# Substitutions in a nanobody against bacterial acylphosphatase

Target, bacterial acylphosphatase: MVMALRTVYLLVTGKVQGVFFRQSTRRTAQALGLCGYVRNLASGQVEALVQGESSAVQVLITYCSTGPERARVDRLDQEELSSENLHQFLTLMGVDSIGEGFSLLPDR

Starting nanobody, numbered sequentially: QVQLQESGGGLVQPGGSLRLSCAASGSISGILRTGWYRQAPGKQREQVATIIFRFRTDYADSVKGRFTISRDNAKNTVYLQMNSLKPEDTAVYYCNAGGASGRRLRVESWGQGTQVTVSS

The two are predicted to dock like this:
């Protein structure tokens, strides 16, 4: 039986920078065994790429819709990524690869 | 391969607004990145705004807060709303689509351009 990886891009809009959003997302993702990254954007948004087992990915998505106590999430945009599109997407985002863990990337 | 056609350019006074449209000949729903670039006389073409999917935007610093890119996959159209226009925005504006057609057959498409002139 083949277990398919789910890969999802998330864009979080609201009061989401300077409120521990990135750090709490990384901690939650690590606890769920997920790979990917999270980082702040110059727009004031937070973005994440999340990859792993489908139910674990969904738990992280649900977490990001609320975020930590001091955050206010006004909007969560999400897009599924196929394995065929992943390399091109990472190139567009300026990311070399997603490793075995969940990374906190420099602001973009 | 998608063909792109820009429209909406013209002559406008400083402080005015224009909305550029970029109509695609086919579906853009599978194309990761679309955007607007501009080229003023004697200068290199520069990025103005890009959008990945329907929501992940990036803007040149010179246009932040004044320009808004959007994308309507159902209409196969990309838009650039340009407010508070300045003479420095004068340029030919080009629509661009680069897609998720796979690494081996990645093809960028460019429109023919539409002139925007901002003068008093």
């Amino acid at each position: 039986m083949v277990m398919a990886l789910r890969t999802v891009y998330l864009l979080v809009t609201g009061k989401v920078q300077g409120v521990f959003f990135r750090q709490s997302t990384r901690r939650t993702a690590q606890a769920l065994g997920l790979c990917g990254y999270v980082r702040n954007l110059a727009s004031g948004q937070v973005e994440a790429l999340v990859q792993g087992e489908s139910s674990a990915v969904q738990v992280l998505i649900t977490y990001c819709s609320t975020g930590p106590e001091r955050a206010r999430v006004d909007r969560l945009d999400q897009e599924e990524l196929s394995s065929e599109n992943l390399h091109q997407f990472l190139t567009l985002m300026g990311v070399d690869s997603i490793g075995e863990g969940f990374s906190l990337l420099p602001d973009r | 391969q998608v063909q792109l056609q820009e429209s909406g350019g013209g002559l406008v006074q400083p402080g005015g607004s224009l909305r550029l449209s970029c109509a695609a000949s086919g579906s853009i729903s599978g194309i990761l990145r679309t955007g607007w670039y501009r080229q003023a006389p004697g200068k290199q073409r520069e990025q103005v705004a890009t959008i990945i999917f329907r929501f992940r935007t990036d803007y040149a610093d010179s246009v932040k807060g004044r320009f808004t890119i959007s994308r309507d996959n159902a209409k196969n159209t990309v838009y650039l709303q340009m407010n508070s226009l300045k003479p420095e925005d004068t340029a030919v504006y080009y629509c661009n689509a680069g897609g998720a057609s796979g690494r081996r057959l990645r093809v960028e498409s460019w429109g023919q351009g539409t002139q925007v002139t901002v003068s008093s």

All structures and effects described here are computed, and none comes from measurement.

## L105->T/R106->L

Neither L105 nor R106, in the binder's CDR3, has a steady target contact. Replacing both is predicted to strengthen binding, and this design becomes the template for further substitutions. T105 grazes target Q88 and L106 rests on target L92, which binder I52 releases. Leucine plausibly suits this exposed helical patch, though neither substitution is tested alone.

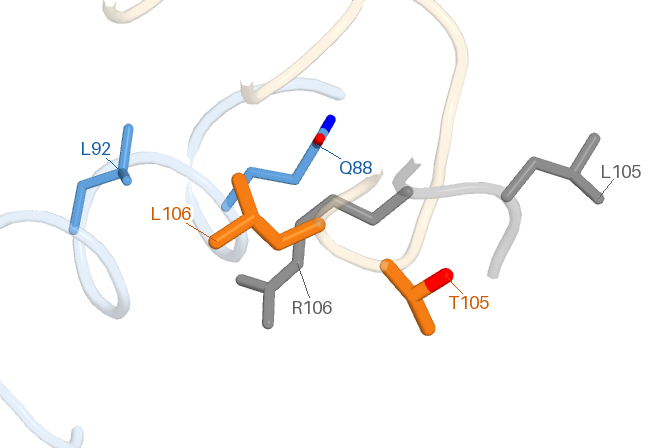
L105->T/R106->L near target Q88 and L92, with the old binder overlaid on the new pose (old side chains gray, new orange, target blue). Only one of the repeated predictions is pictured each time, with dashes for its possible hydrogen bonds; the description keeps to bonds found in a majority of the models.

## G98->V

Binder G98, also without a steady contact, becomes valine. The change is predicted to strengthen binding and is kept. V98 only brushes target L92, but the backbone hydrogen bond to target Q88 shifts from binder A100 to G102, suggesting that valine reshapes or stiffens CDR3.

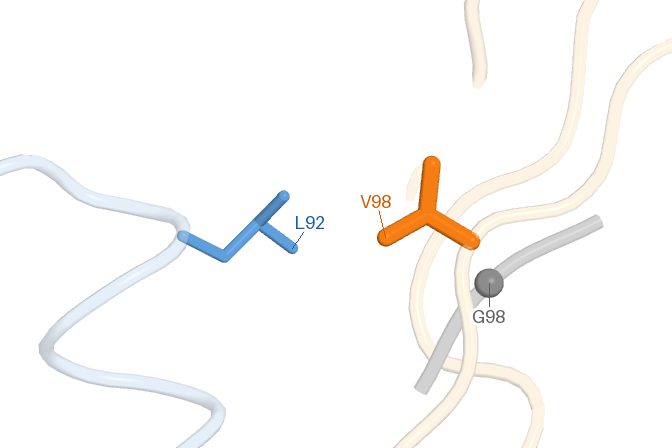
G98->V beside target L92.

## F53->L/S101->V/L106->T

Binder F53, in CDR2, touches target Y9, E79, L81 and F89. S101 has no steady partner, while L106 now covers target Q88, T91 and L92. Together the substitutions are predicted to weaken binding. L53 loses L81, V101 skims Q88, and T106 keeps only Q88, probably being too short and polar for the patch.

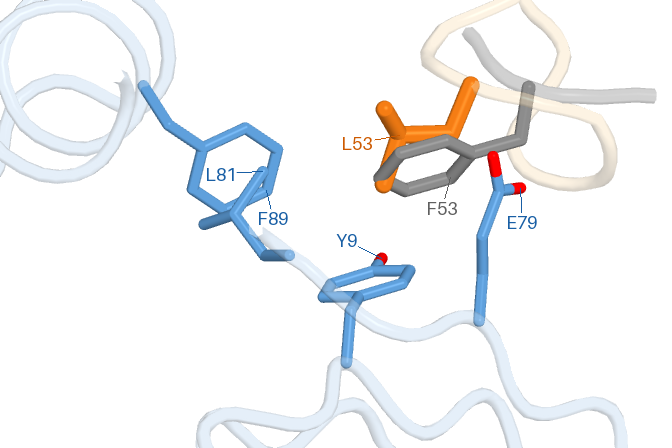
F53->L with target Y9, E79, L81 and F89.

## F53->H/F55->G/G102->L

Alongside F53, this design replaces binder F55, which lies across target strand residues Y9, L11 and D77 to E79, and G102, whose backbone bonds to target Q88. Predicted binding weakens sharply, and no reliable pose emerges. Lost hydrophobic surface in CDR2 is a likely cause, though leucine could also distort CDR3.

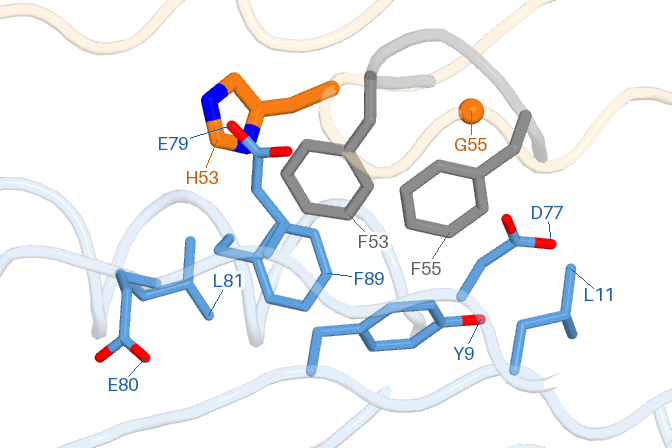
F53->H/F55->G overlaid on the earlier pose, near target Y9, L11, E79 and F89.

## R33->Y/I52->Y

Tyrosines replace binder R33, in CDR1, and I52, both touching target L92. The pair is predicted to weaken binding greatly. The binder cannot be placed with confidence, so crowding of the helix by the rings is only a guess.

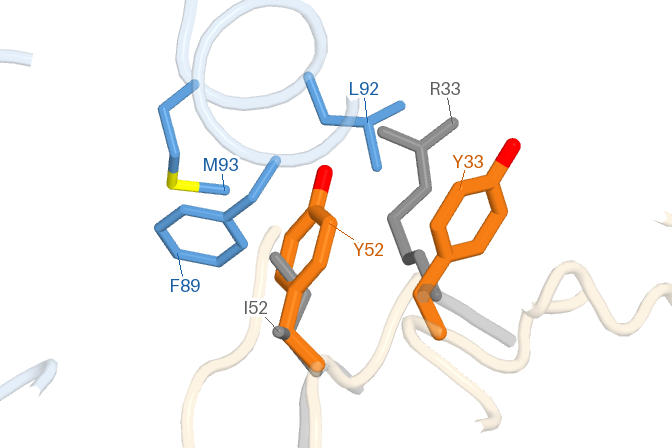
R33->Y/I52->Y near target F89, L92 and M93.

## L106->E

Glutamate replaces the binder leucine covering target Q88, T91 and L92. This is predicted to weaken binding. E106 retains only Q88, and binder G102 loses its hydrogen bond, although binder L32 gains helix contacts. A carboxylate probably makes a poor cover for the nonpolar L92.

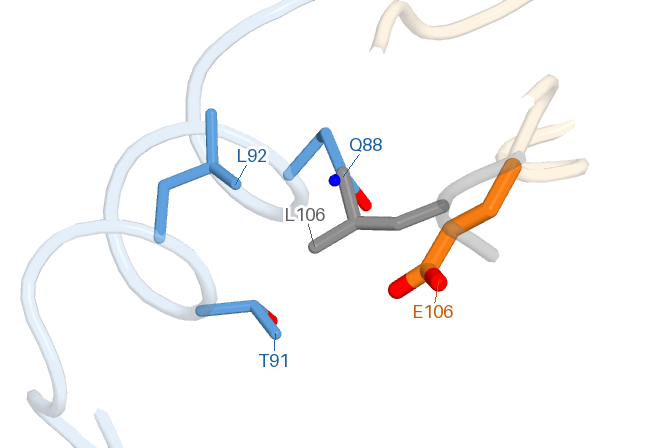
L106->E with target Q88, T91 and L92.

## R33->Y/F55->H/R104->H

In the template, R33 touches target L92, F55 covers the target strands, and R104 hydrogen-bonds to target H87. Much weaker binding is predicted for the combination. Without a dependable pose, contacts cannot explain it, though R33->Y also appears in an earlier large loss.

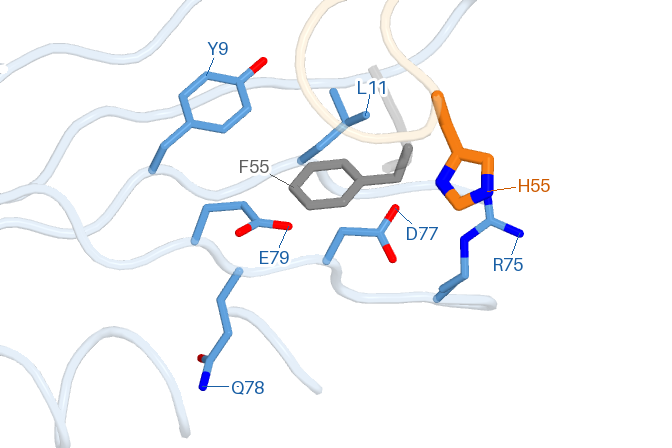
F55->H near target Y9, L11 and D77 to E79.

## F53->D/V98->I

Binder F53 sits against target Y9, E79, L81 and F89, while V98 just reaches target L92. These substitutions are predicted to weaken binding severely, leaving the pose uncertain. Aspartate would put negative charge beside E79 in largely hydrophobic surroundings, a plausible cause, although isoleucine may contribute.

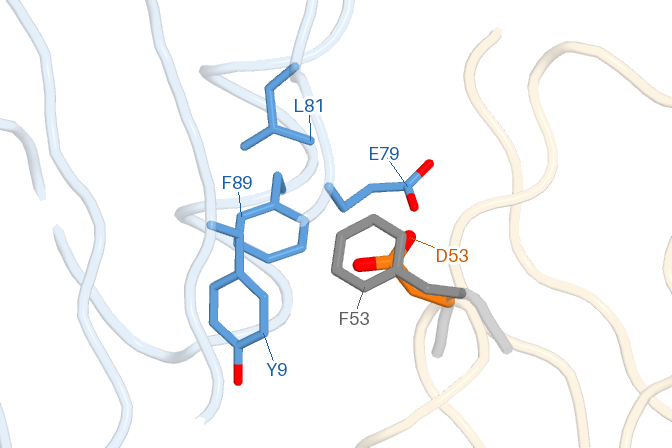
F53->D among target Y9, E79, L81 and F89.

## F53->L

The same binder phenylalanine now becomes leucine on its own. Predicted binding is essentially unchanged, and the template stays. L53 gives up target L81, and binder F55 loses target Y9 and L11. A new backbone hydrogen bond from binder R54 to target E79 may compensate. The earlier loss with F53->L therefore probably involves S101->V or L106->T.

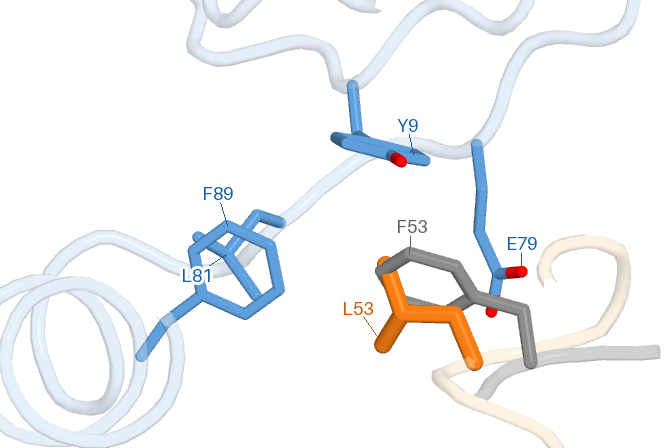
F53->L alone, with target Y9, E79, L81 and F89.

## F53->L/F55->I/G99->Y

Both binder phenylalanines over target Y9 and E79 become aliphatic, and G99, which lacks a steady contact, becomes tyrosine. This design is predicted to strengthen binding and becomes the template. I55 keeps the partners of F55, L53 loses target L81, and binder I52 moves from target L92 to F89 and M93. Y99 finds no steady partner. Isoleucine may fit the strands better, or tyrosine may support CDR3, but their effects are not separated.

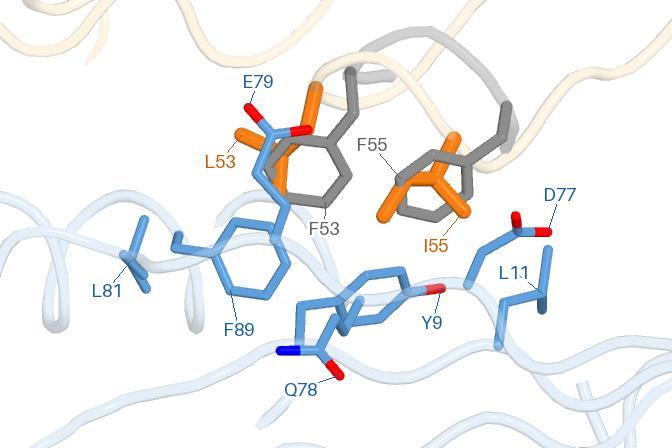
F53->L/F55->I with target Y9, L11, E79 and F89.

## L53->F/V98->G

Binder L53, on target Y9, E79 and F89, and V98, at the edge of target L92, revert to their starting residues. The reversal is predicted to weaken binding greatly. F53 regains target L81, but G98 has no steady contact and binder R54 loses E79. Given the earlier single substitutions, losing valine is the likelier cause.

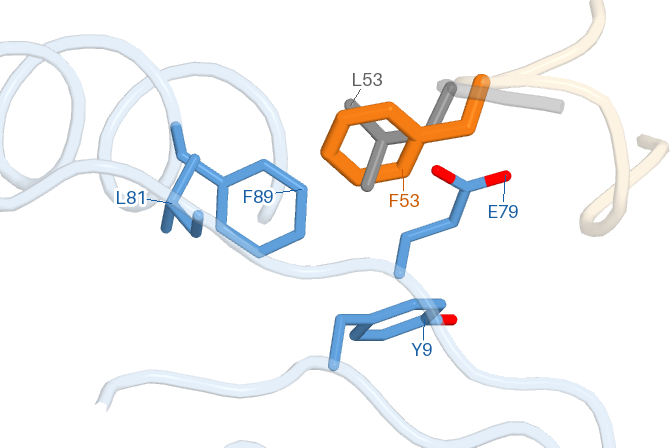
L53->F with target Y9, E79, L81 and F89.

## I55->M/R104->G

Binder I55 covers the target strands, and R104 lies against target H87 and hydrogen-bonds to it. Replacing them weakens predicted binding. M55 keeps the same partners, whereas G104 only skims target H87 and Q88, so the missing arginine may be responsible.

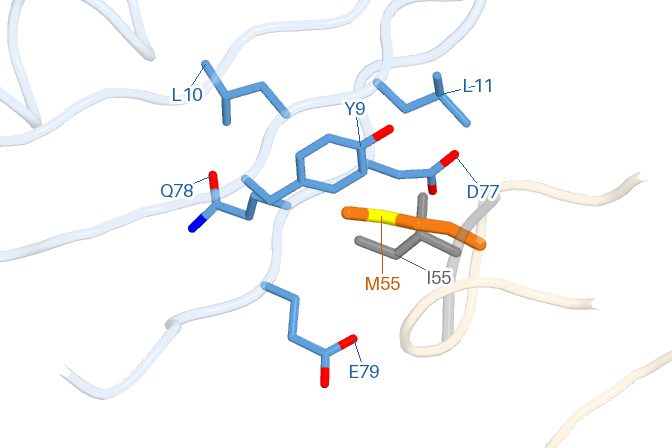
I55->M over target Y9, L11 and D77 to E79.

## L32->Y/I52->L

Binder L32 touches target Q88 and F89, and binder I52 touches target F89 and M93. The design is predicted to weaken binding markedly. Y32 adds target L92 and a hydrogen bond to the backbone of target N85, while L52 trades F89 for target Y9. Binder R54 loses its backbone bond and I55 loses target L11, suggesting that CDR2 is less well seated.

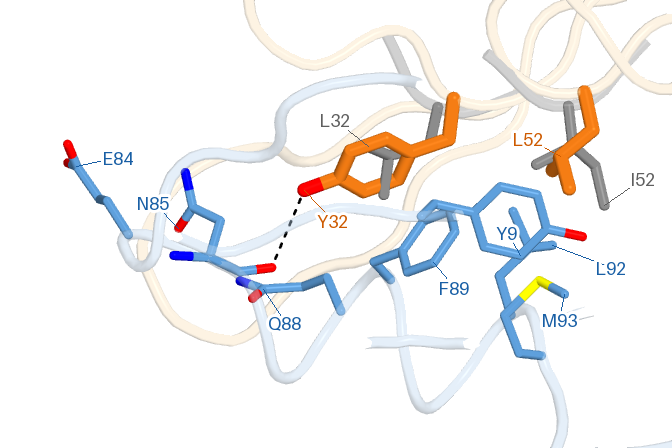
L32->Y/I52->L near target Y9, N85, F89 and M93.

## G30->Y/I55->E

Binder G30 lightly touches target N85, while I55 spans target Y9, L11 and D77 to E79. Predicted binding falls steeply with these substitutions, and no trustworthy pose remains. Glutamate is probably repelled by D77 and E79, though tyrosine may also disturb CDR1.

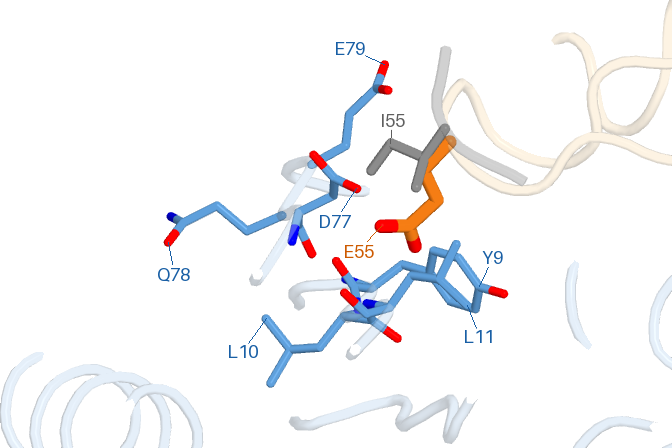
I55->E overlaid on the earlier pose, near target Y9, L11, D77 and E79.

## R33->D

Aspartate reverses the charge of binder R33, which rests on target L92. This alone is predicted to weaken binding greatly. D33 still touches L92, but binder I52 loses target F89, R54 its backbone bond, and I55 target L11. Arginine's length or charge may help position CDR2.

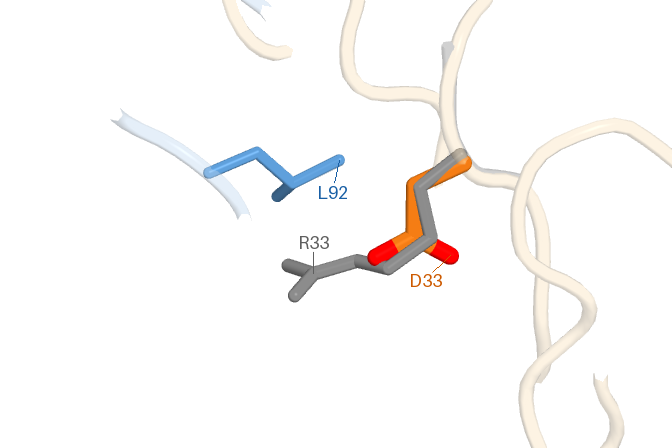
R33->D beside target L92.

## R33->W/L53->F/R54->A

Binder R33 meets target L92, L53 meets target Y9, E79 and F89, and R54 bonds to E79 through its backbone. Binding is expected to weaken sharply. W33 adds target M93 and F53 keeps the same partners, but A54 loses E79 and binder L32 loses target Q88 and F89. The bulky tryptophan may displace its neighbours.

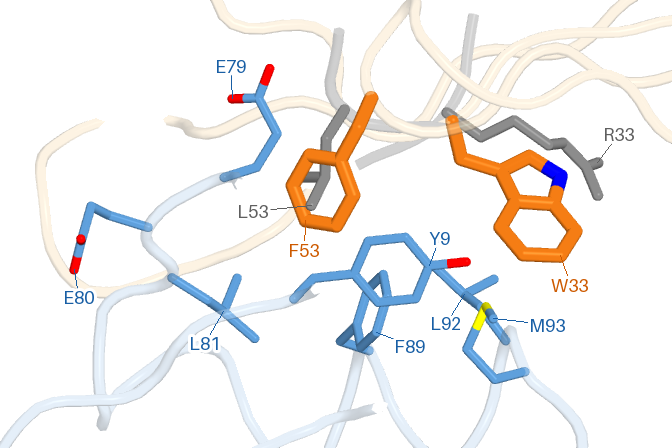
R33->W/L53->F with target Y9, E79, F89, L92 and M93.

## T105->E

Binder T105, which only grazes target Q88, becomes glutamate. Predicted binding stays about level, and the template is retained. E105 makes the same marginal contact, so its charge probably remains in solvent.

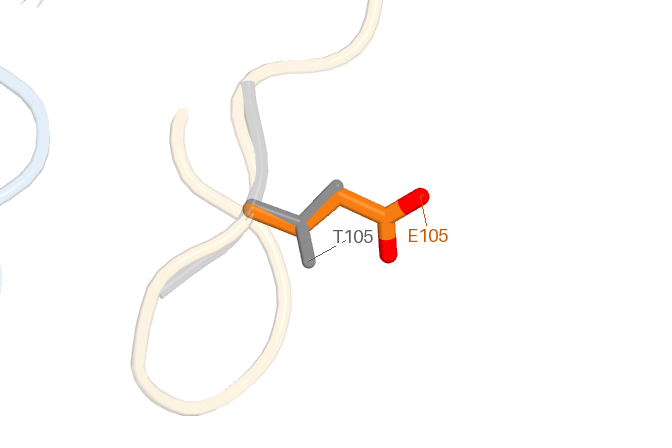
T105->E, with no target residue close enough to draw.

## R33->F/L106->H

Binder R33 and L106 share target L92, and L106 also covers target Q88 and T91. Exchanging them for rings is predicted to weaken binding greatly. F33 adds target F89, but H106 keeps only Q88 and binder R54 loses its backbone bond. Both substitutions may contribute, since each position is sensitive on its own.

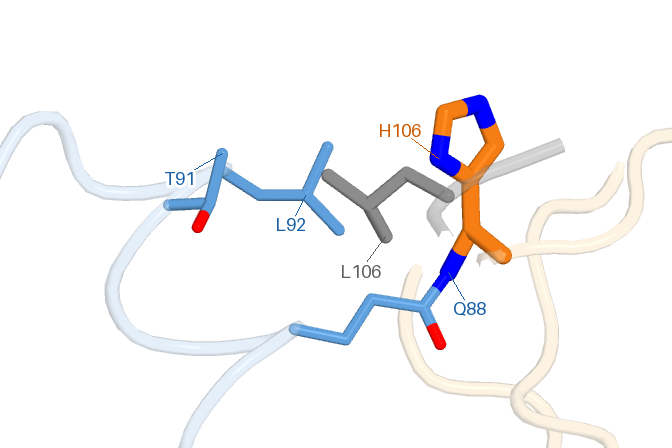
L106->H with target Q88, T91 and L92.

## The final design: F53->L/F55->I/G98->V/G99->Y/L105->T/R106->L

The best design has a confidently modelled interface and is predicted to bind far more strongly than the starting nanobody.

Its sequence: QVQLQESGGGLVQPGGSLRLSCAASGSISGILRTGWYRQAPGKQREQVATIILRIRTDYADSVKGRFTISRDNAKNTVYLQMNSLKPEDTAVYYCNAVYASGRRTLVESWGQGTQVTVSS

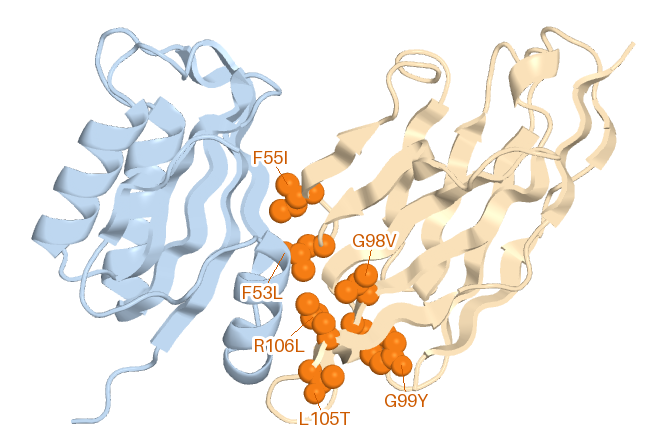
The final complex, with the target pale blue, the binder pale orange and substituted side chains as orange spheres.

The predictions favor hydrophobic cover on both the target's strands and its helix. On the strands, binder position 55 suits isoleucine over target Y9, L11 and D77 to E79. Position 53 suits leucine, with phenylalanine comparable in the earlier template. Nearby, binder R54 bonds through its backbone to target E79, and R56, never varied, forms a salt bridge with target E47.

On the helix, the predictions favor binder L106 against target T91 and L92, binder L32 and I52 against target F89, and binder R104 bonded to target H87. Binder R33 and V98 matter more than their sparse contacts suggest, while position 105 tolerates glutamate.

They disfavor replacing R33, returning to glycine at 98, and polar residues at 106. Acidic residues or histidine at 53 or 55 also accompany large predicted losses, though only ever in combination with other substitutions. Extra aromatic contacts from CDR1 bring no predicted gain in any design that has them.